A binder for this transcriptional regulatory protein from Eubacteriales faces a mixed chemical problem. The site is mostly helical, with greasy side chains lying among charged ones, so a partner has to cover the hydrophobic surface without stranding charges away from water. All structures and binding outcomes here come from a model, and none has been measured.

The target, possibly one domain of the full protein: MKKTVGFECRTLSNLIKRKVDGINAEKDLEGLTASQGRILGFLNARGDEVCYQKDVEEHFNCRRSTMTEMLKLMEQNGFIERKNAPHDQRLKMLTLTDKGRLVLEETLKTFDGVEKDMLEGISDEDLETFFAVIDKCKQNLLK

The starting minibinder, 75 residues long: ERISPESLLRFFRQALEDNPDRFSEPQREAARRIFASADENGLELTDEEYDLAMRYVTAYLFDFFDDDDDDDDDQ

Co-folded model of the target and the binder:
């Protein structure tokens, strides 16, 4: 019986995630959910631009109470700092810590390593064919 | 040791091609300049180019993963 592309894609995606999570846990970088990682990435992409909690709430369309709970855990784990804005104590400013920046960079390194491990023993020719087939599948679904 | 410029640019090109709407037009324009510079200079990046690419790629990275934990205690 022939395998299905959809099930295989989901299975592969799950295996990649489990591998990345396992390696990050070995580096003492676990405890960061994908939602928390998205928040860290949002802060990192802003560079030196000031970020308030309300900006994150708006961007992610998330209720204040839920966002506050996530940010408190992220602050407790040392990924961010939260403090009142100098000119308005009702505004919470968010800044990325060195640890928060490190966890983003280390996760990308982990993902790169998993990619390389996953492709071990696969020829360039086979990989080119794989991507061509995937592209065609995507094109068919976008019609 | 930091991720190689080659790997970083590979992730960045793919993120931009697969999900252009995740990037603003200024970010896409900056990406095009970084790609052009890398093509011309044999995949070498200045420190500023590397830092910018790293920030944009990591902003996208966690969008690849569902997080079974993150919606959870509404039950």
């Amino acid at each position: 019986m022939k395998k299905t592309v959809g099930f295989e894609c989901r299975t592969l995606s799950n295996l990649i995630k489990r591998k990345v999570d396992g390696i990050n846990a070995e580096k003492d970088l676990e405890g960061l959910t994908a939602s928390q990682g998205r928040i860290l990435g949002f802060l990192n992409a802003r560079g030196d631009e000031v970020c308030y909690q309300k900006d994150v709430e708006e961007h992610f369309n998330c209720r204040r109470s839920t966002m506050t709970e996530m940010l408190k855990l992220m602050e407790q784990n040392g990924f961010i700092e939260r403090k009142n804005a100098p000119h308005d104590q009702r505004l919470k400013m968010l800044t990325l810590t060195d640890k928060g920046r490190l966890v983003l960079e280390e996760t990308l390194k982990t993902f790169d390593g998993v990619e390389k491990d996953m492709l071990e023993g696969i020829s360039d020719e086979d990989l080119e064919t794989f991507f061509a087939v995937i592209d065609k599948c995507k094109q068919n679904l976008l019609k | 040791e930091r991720i190689s410029p080659e790997s970083l640019l590979r992730f960045f090109r793919q993120a931009l091609e697969d999900n252009p709407d995740r990037f603003s037009e200024p970010q896409r324009e900056a990406a095009r300049r970084i790609f052009a510079s890398a093509d011309e200079n044999g995949l070498e990046l200045t420190d500023e180019e590397y830092d910018l690419a790293m920030r944009y790629v990591t902003a996208y990275l966690f969008d690849f993963f569902d997080d079974d934990d993150d919606d959870d205690d509404d039950q």

Each variant makes its edits on the running best, initially this starting binder, and is compared with it.

Problem: What does F11A/D66A/D67S do to the binder?

Solution: It is computed to be unfavorable. In the binder's first helix, F11 lies against target L108, F111 and D112, which alanine no longer reaches. In the third helix, D66A removes an internal salt bridge or its neighbourhood changes enough to leave no steady target contact, and position 67 stays peripheral. Lost hydrophobic cover may contribute, but no edit is tested alone.

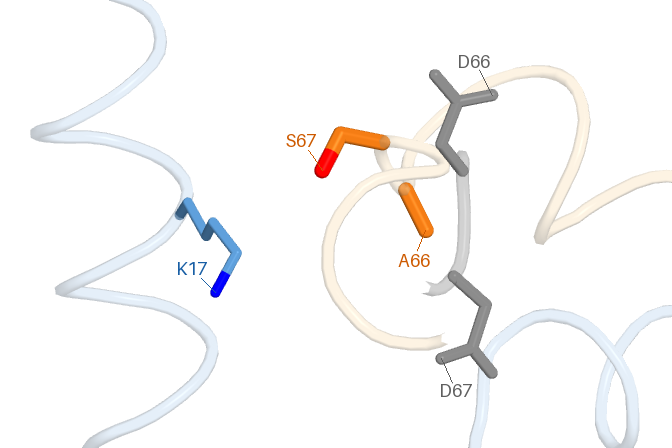
D67S and D66A near target K17, with the old binder laid onto the new pose; old side chains are gray, new ones orange and target residues blue. The close-ups each come from a single predicted structure, whose polar contacts are dashed; some don't hold up in repeat predictions, and the text doesn't count them.

Problem: How does S7W/F11L/F62N fare?

Solution: The change is computed to be strongly unfavorable, and the model cannot place the binder confidently. Binder S7 had hydrogen-bonded to target D112, while F62, in the third helix, lay against target L32, G37, R38, L104 and T107. A small, polar asparagine probably replaces that ring poorly.

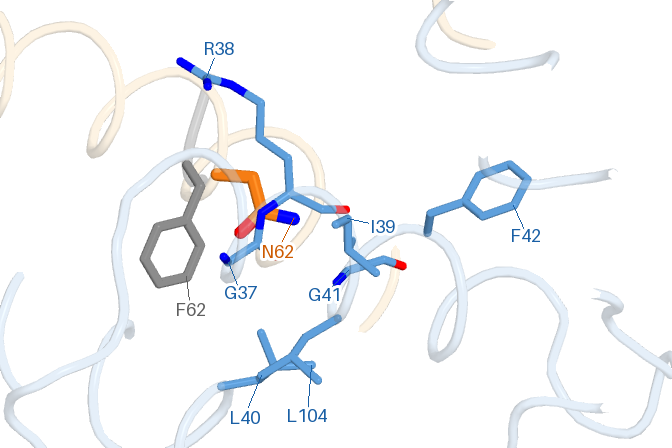
F62N by target G37, R38, G41 and L104, with the variant laid onto the earlier pose.

Problem: What follows from E1V/F11H/L61H?

Solution: This set is computed to be highly unfavorable, with no reliable pose. Binder E1 had made a backbone hydrogen bond to target K109. Binder F11 and L61 both covered target L108 and F111, and two polar histidines plausibly suit that greasy patch badly.

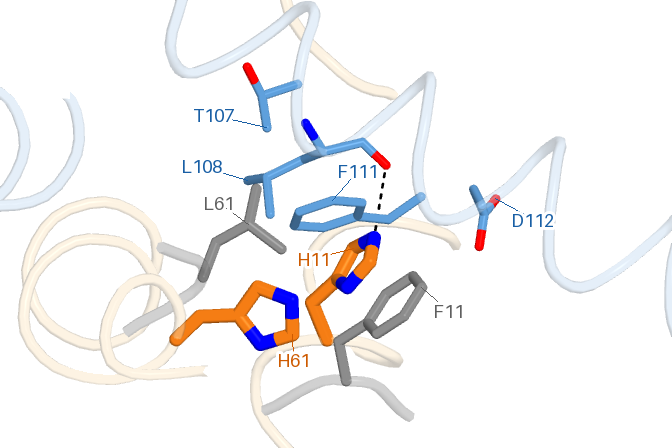
L61H and F11H with target T107, L108, F111 and D112.

Problem: What is the effect of S7Y/F11V/L61D?

Solution: It is computed to be very unfavorable, and the binder's position becomes uncertain. Tyrosine crowds a spot held by a small serine, valine shortens the reach of position 11, and aspartate brings charge where leucine met target L108 and F111. Burying that charge is likely to be costly.

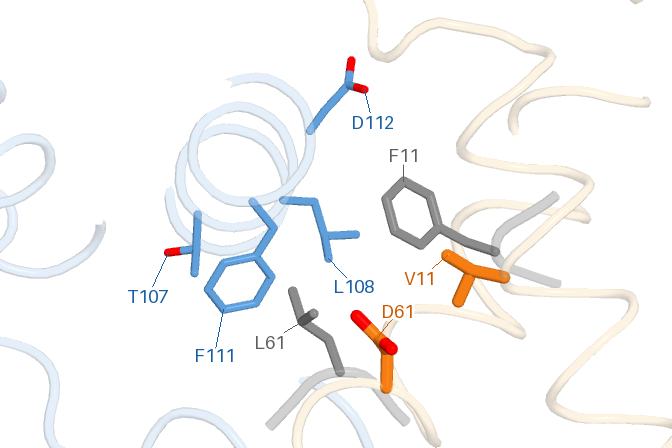
L61D and F11V beside target T107, L108, F111 and D112.

Problem: Where does R55Q/L61D/D67E leave the design?

Solution: The result is computed to be strongly unfavorable, again without a trustworthy pose. Binder R55 had rested on target N44, and D67 only grazed target A34 and S35. Binder F11 is intact this time, which adds to the suspicion of L61D without isolating it.

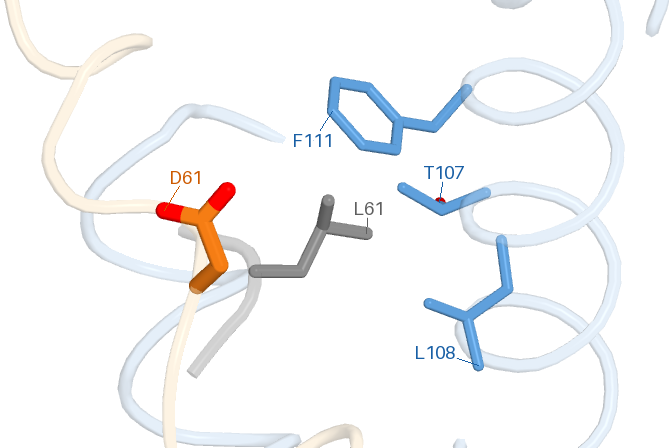
L61D with target T107, L108 and F111.

Problem: How does the model judge F11E/V57L/F65R?

Solution: These edits are computed to be sharply unfavorable, and no dependable complex emerges. Binder V57 had touched target L108, and F65 lay on target K17 and F111. Both rings become charged side chains, which may be repelled, glutamate by target D112 and arginine by target K17.

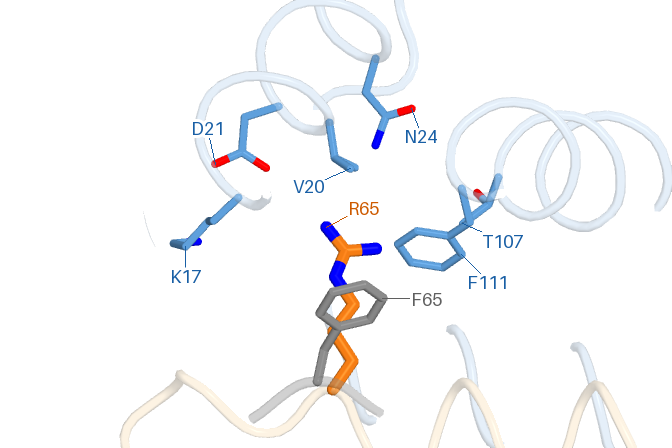
F65R among target K17, V20, D21, N24 and F111.

Problem: What happens with R10Y/F62T/D67M?

Solution: The variant is computed to be very unfavorable and cannot be positioned with confidence. Tyrosine cannot keep binder R10's salt bridge to target D112, and threonine is probably too short to span the surface F62 covered. Position 67 had little contact to lose.

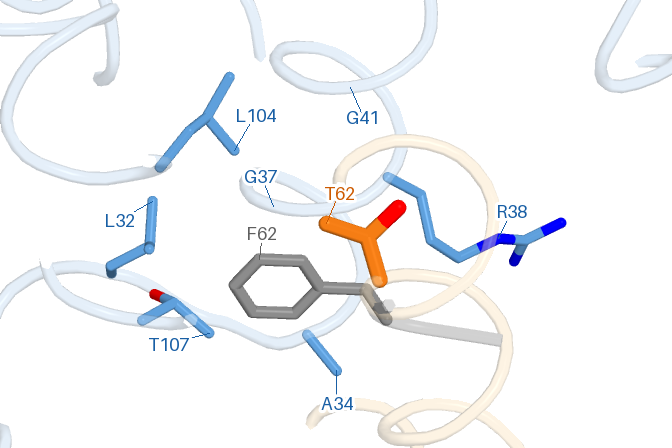
F62T with target L32, G37, R38, L104 and T107.

Problem: What comes of F11I/L61S/F62N?

Solution: Together they are computed to be highly unfavorable, leaving the pose unresolved. Isoleucine keeps position 11 hydrophobic, but two neighbours in the third helix turn small and polar. That probably removes much of the cover over target L104, T107 and L108.

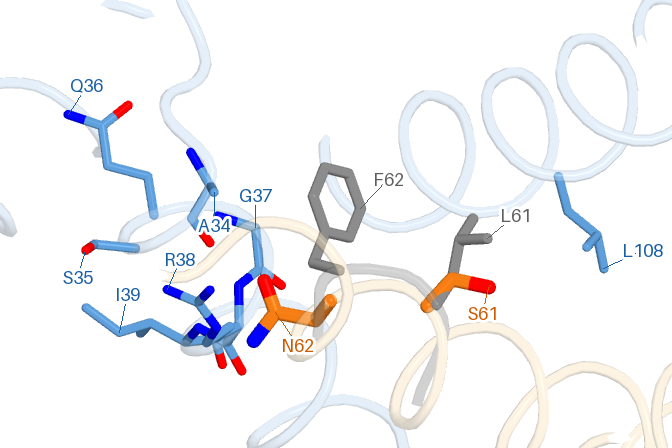
F62N and L61S near target G37, R38, I39 and L108, with the variant laid onto the earlier pose.

Problem: How does I3V/F11L/L61T compare?

Solution: It is computed to be about neutral, so the starting binder remains the running best. In the opening loop, V3 keeps isoleucine's contacts with target L108 and K109 and adds D112. Binder L11 and T61 both give up target L108 but retain F111. Some trimming is evidently tolerated here, perhaps because both still offer that ring a nonpolar surface.

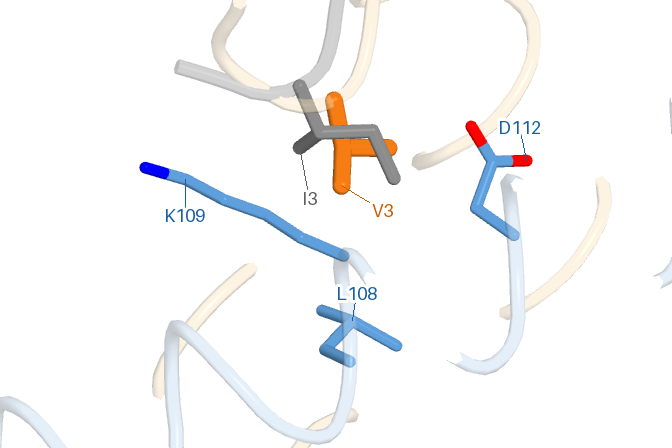
I3V with target L108, K109 and D112.

Problem: What does E1Q/R10W/F62Y bring?

Solution: The outcome is computed to be strongly unfavorable. Binder Q1 keeps the backbone hydrogen bond to target K109, while W10 loses the salt bridge to target D112. Binder Y62 retains the old ring's contacts and adds hydrogen bonds to target R38 and T107. The lost bridge or a partly buried hydroxyl could be responsible, but the contacts do not settle it.

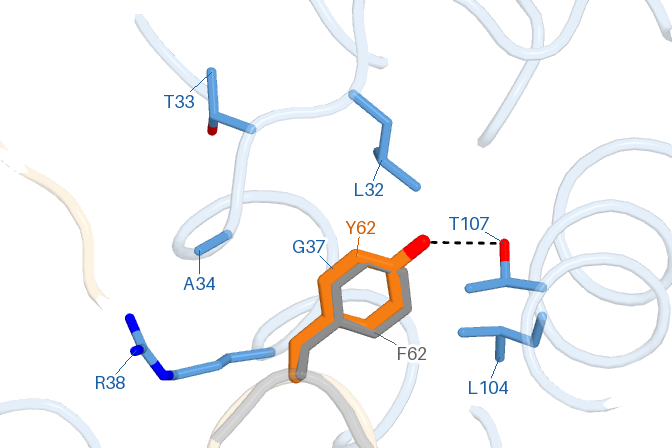
F62Y among target L32, A34, G37, R38, L104 and T107.

Problem: How does the design respond to I3V/D67S/D74F?

Solution: This combination is computed to be favorable and becomes the running best. In the binder's acidic tail, D74 had no steady partner, whereas F74 settles against target S35, I39, F60 and M70. Binder V3 keeps target L108 and K109, and S67 makes no lasting contact. The ring's newly covered hydrophobic pocket is the likeliest explanation, though the edits arrive together.

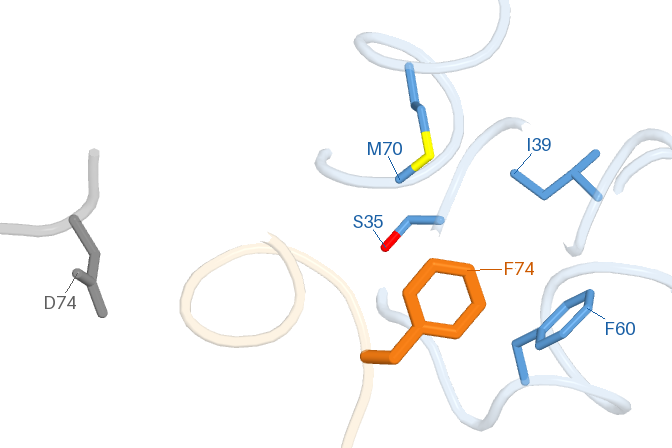
D74F with target S35, I39, F60 and M70, the old binder laid onto the new pose.

Problem: What is the result of F11M/M54K/D66A?

Solution: It is computed to be favorable, and all three edits join the running best. Flexible, nonpolar M11 still covers target L108 and F111. In the third helix, K54 keeps methionine's packing on target E105 and L108 and adds a salt bridge to E105. Binder A66 meets target A34 and R38, where aspartate had no steady contact. Any of these may help, even as binder T58 loses its hydrogen bond to target N44.

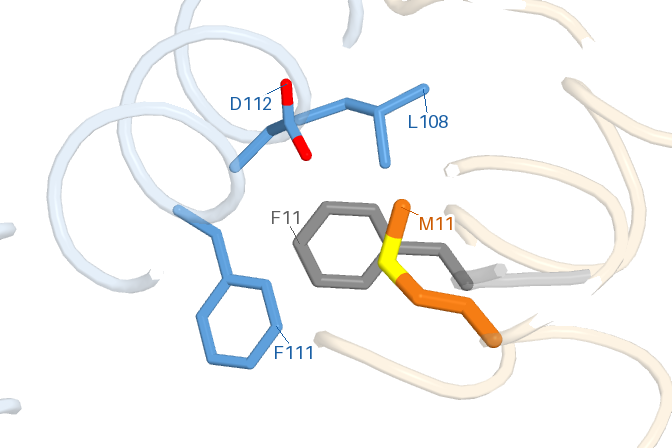
F11M with target L108, F111 and D112.

Problem: What difference does R22V/T58I/F65L make?

Solution: The change is computed to be roughly neutral and is not kept. Binder loop position 22 stays off the target. Binder I58 adds target L108 to its contact with L104, while L65 trades the ring's packing on target I16 and F111 for a backbone hydrogen bond to K17. Gains and losses may cancel.

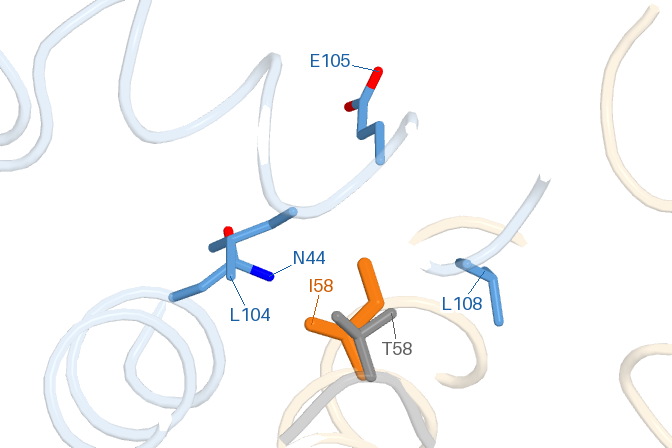
T58I with target N44, L104, E105 and L108.

Problem: How does L61A/D63E/D73E turn out?

Solution: It is computed to be very unfavorable. The binder's lengthened acids keep their interactions, a salt bridge to target R38 at position 63 and a backbone hydrogen bond to target S35 at 73. Binder A61, however, loses target F111 and only brushes L108. Since the threonine tolerated earlier still reached F111, alanine may be too small.

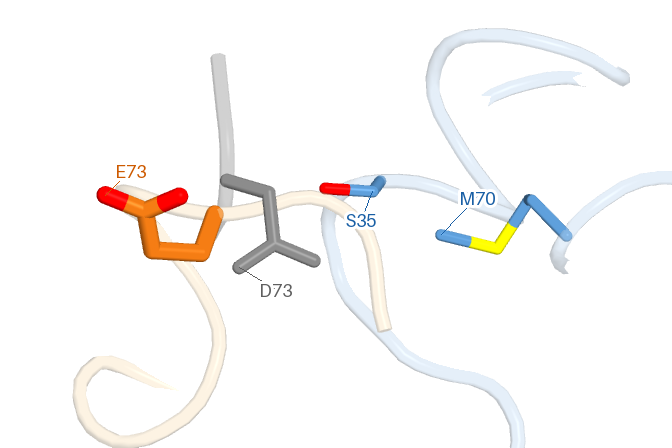
D73E with target S35 and M70.

Problem: What does the model make of R55L/D69E/D71N?

Solution: The trio is computed to be strongly unfavorable. Binder R55 had hydrogen-bonded to the backbone of target A45, which leucine can only lean on. In the tail, E69 loses aspartate's salt bridge to target K17, N71 switches its hydrogen bond from target S35 to R38, and D72 loses its bridge to R38. The tail's polar network may depend on exact side-chain length and charge.

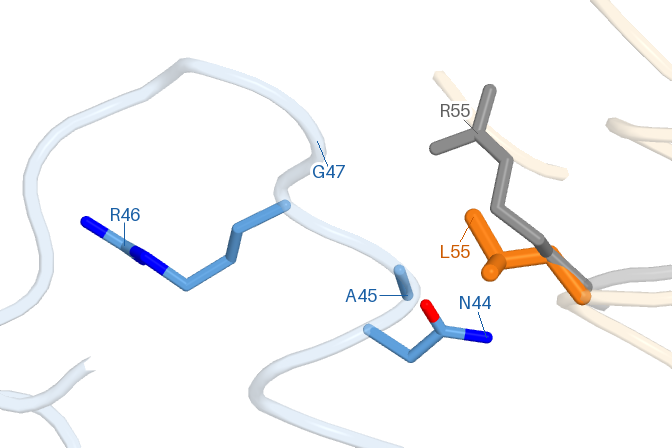
R55L with target N44, A45, R46 and G47.

Problem: What happens under D18H/R55E/F65L?

Solution: The variant is computed to be unfavorable. In the first helix, H18 gains a hydrogen bond to target K138, but E55 scarcely reaches target N44 and loses A45 and G47. Binder L65 moves from target I16 and F111 to K17. Because F65L also appears in a neutral variant, losing arginine's hydrogen bond is the more likely cause.

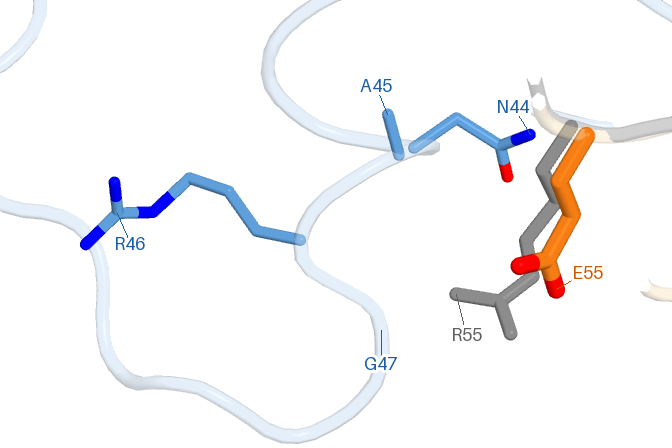
R55E beside target N44, A45, R46 and G47.

Problem: What effect does E1Q/A30E/F74G have?

Solution: It is computed to be highly unfavorable. Binder Q1 loses the salt bridge that E1 now makes with target K109, and position 30, in the second helix, remains off the interface. Glycine vacates the pocket where F74 met target S35, R38, I39, F60, C62, M67 and M70. This supports an anchoring role for the ring, without proving it.

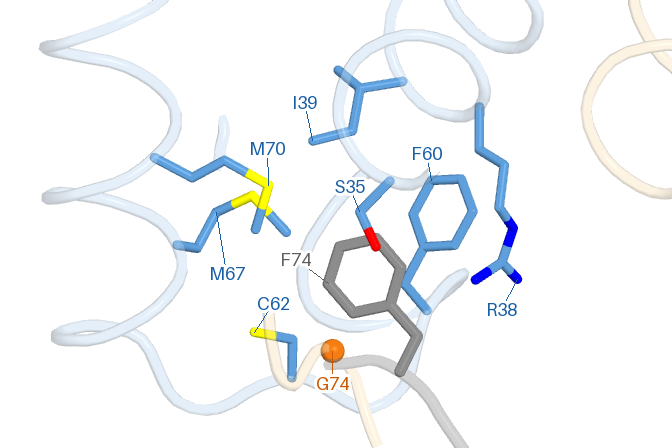
F74G with target S35, R38, I39, F60, C62, M67 and M70.

The best design overall carries I3V/D67S/D74F and F11M/M54K/D66A. It is computed to be far more favorable than the start, and its interface is predicted with confidence.

Its sequence: ERVSPESLLRMFRQALEDNPDRFSEPQREAARRIFASADENGLELTDEEYDLAKRYVTAYLFDFFASDDDDDDFQ

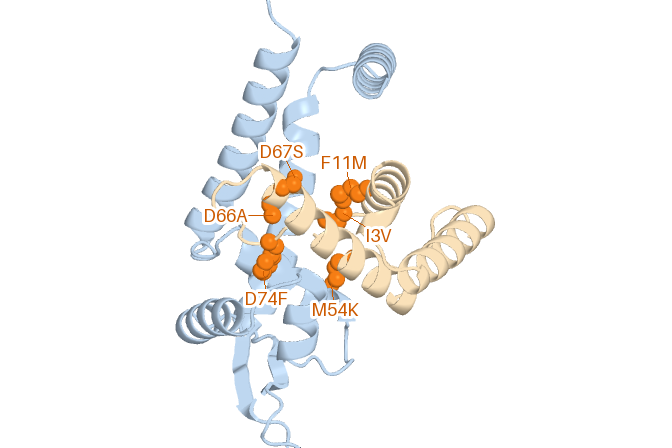
The whole final complex, with the target pale blue, the binder pale orange and side chains that differ from the start as orange spheres.

For this target, the predictions favor hydrophobic cover in two places. Along target L104, T107, L108 and F111, they favor methionine or a similar nonpolar side chain at binder position 11, leucine at 61 and phenylalanine at 62. In the pocket of target I39, F60, M67 and M70, they favor phenylalanine at binder position 74.

Around these, the favored design pairs binder E1 with target K109, K54 with target E105, D69 with target K17, and D63 and D72 with target R38. Binder S7 hydrogen-bonds to target D112, and R55 to the backbone of target A45.

Since edits always come in groups, the cautions are inferences. The predictions argue against charge at binder positions 11, 61 or 65, very small residues at 61 or 74, polar replacements for F62, and giving up R55 or the tail's salt bridges.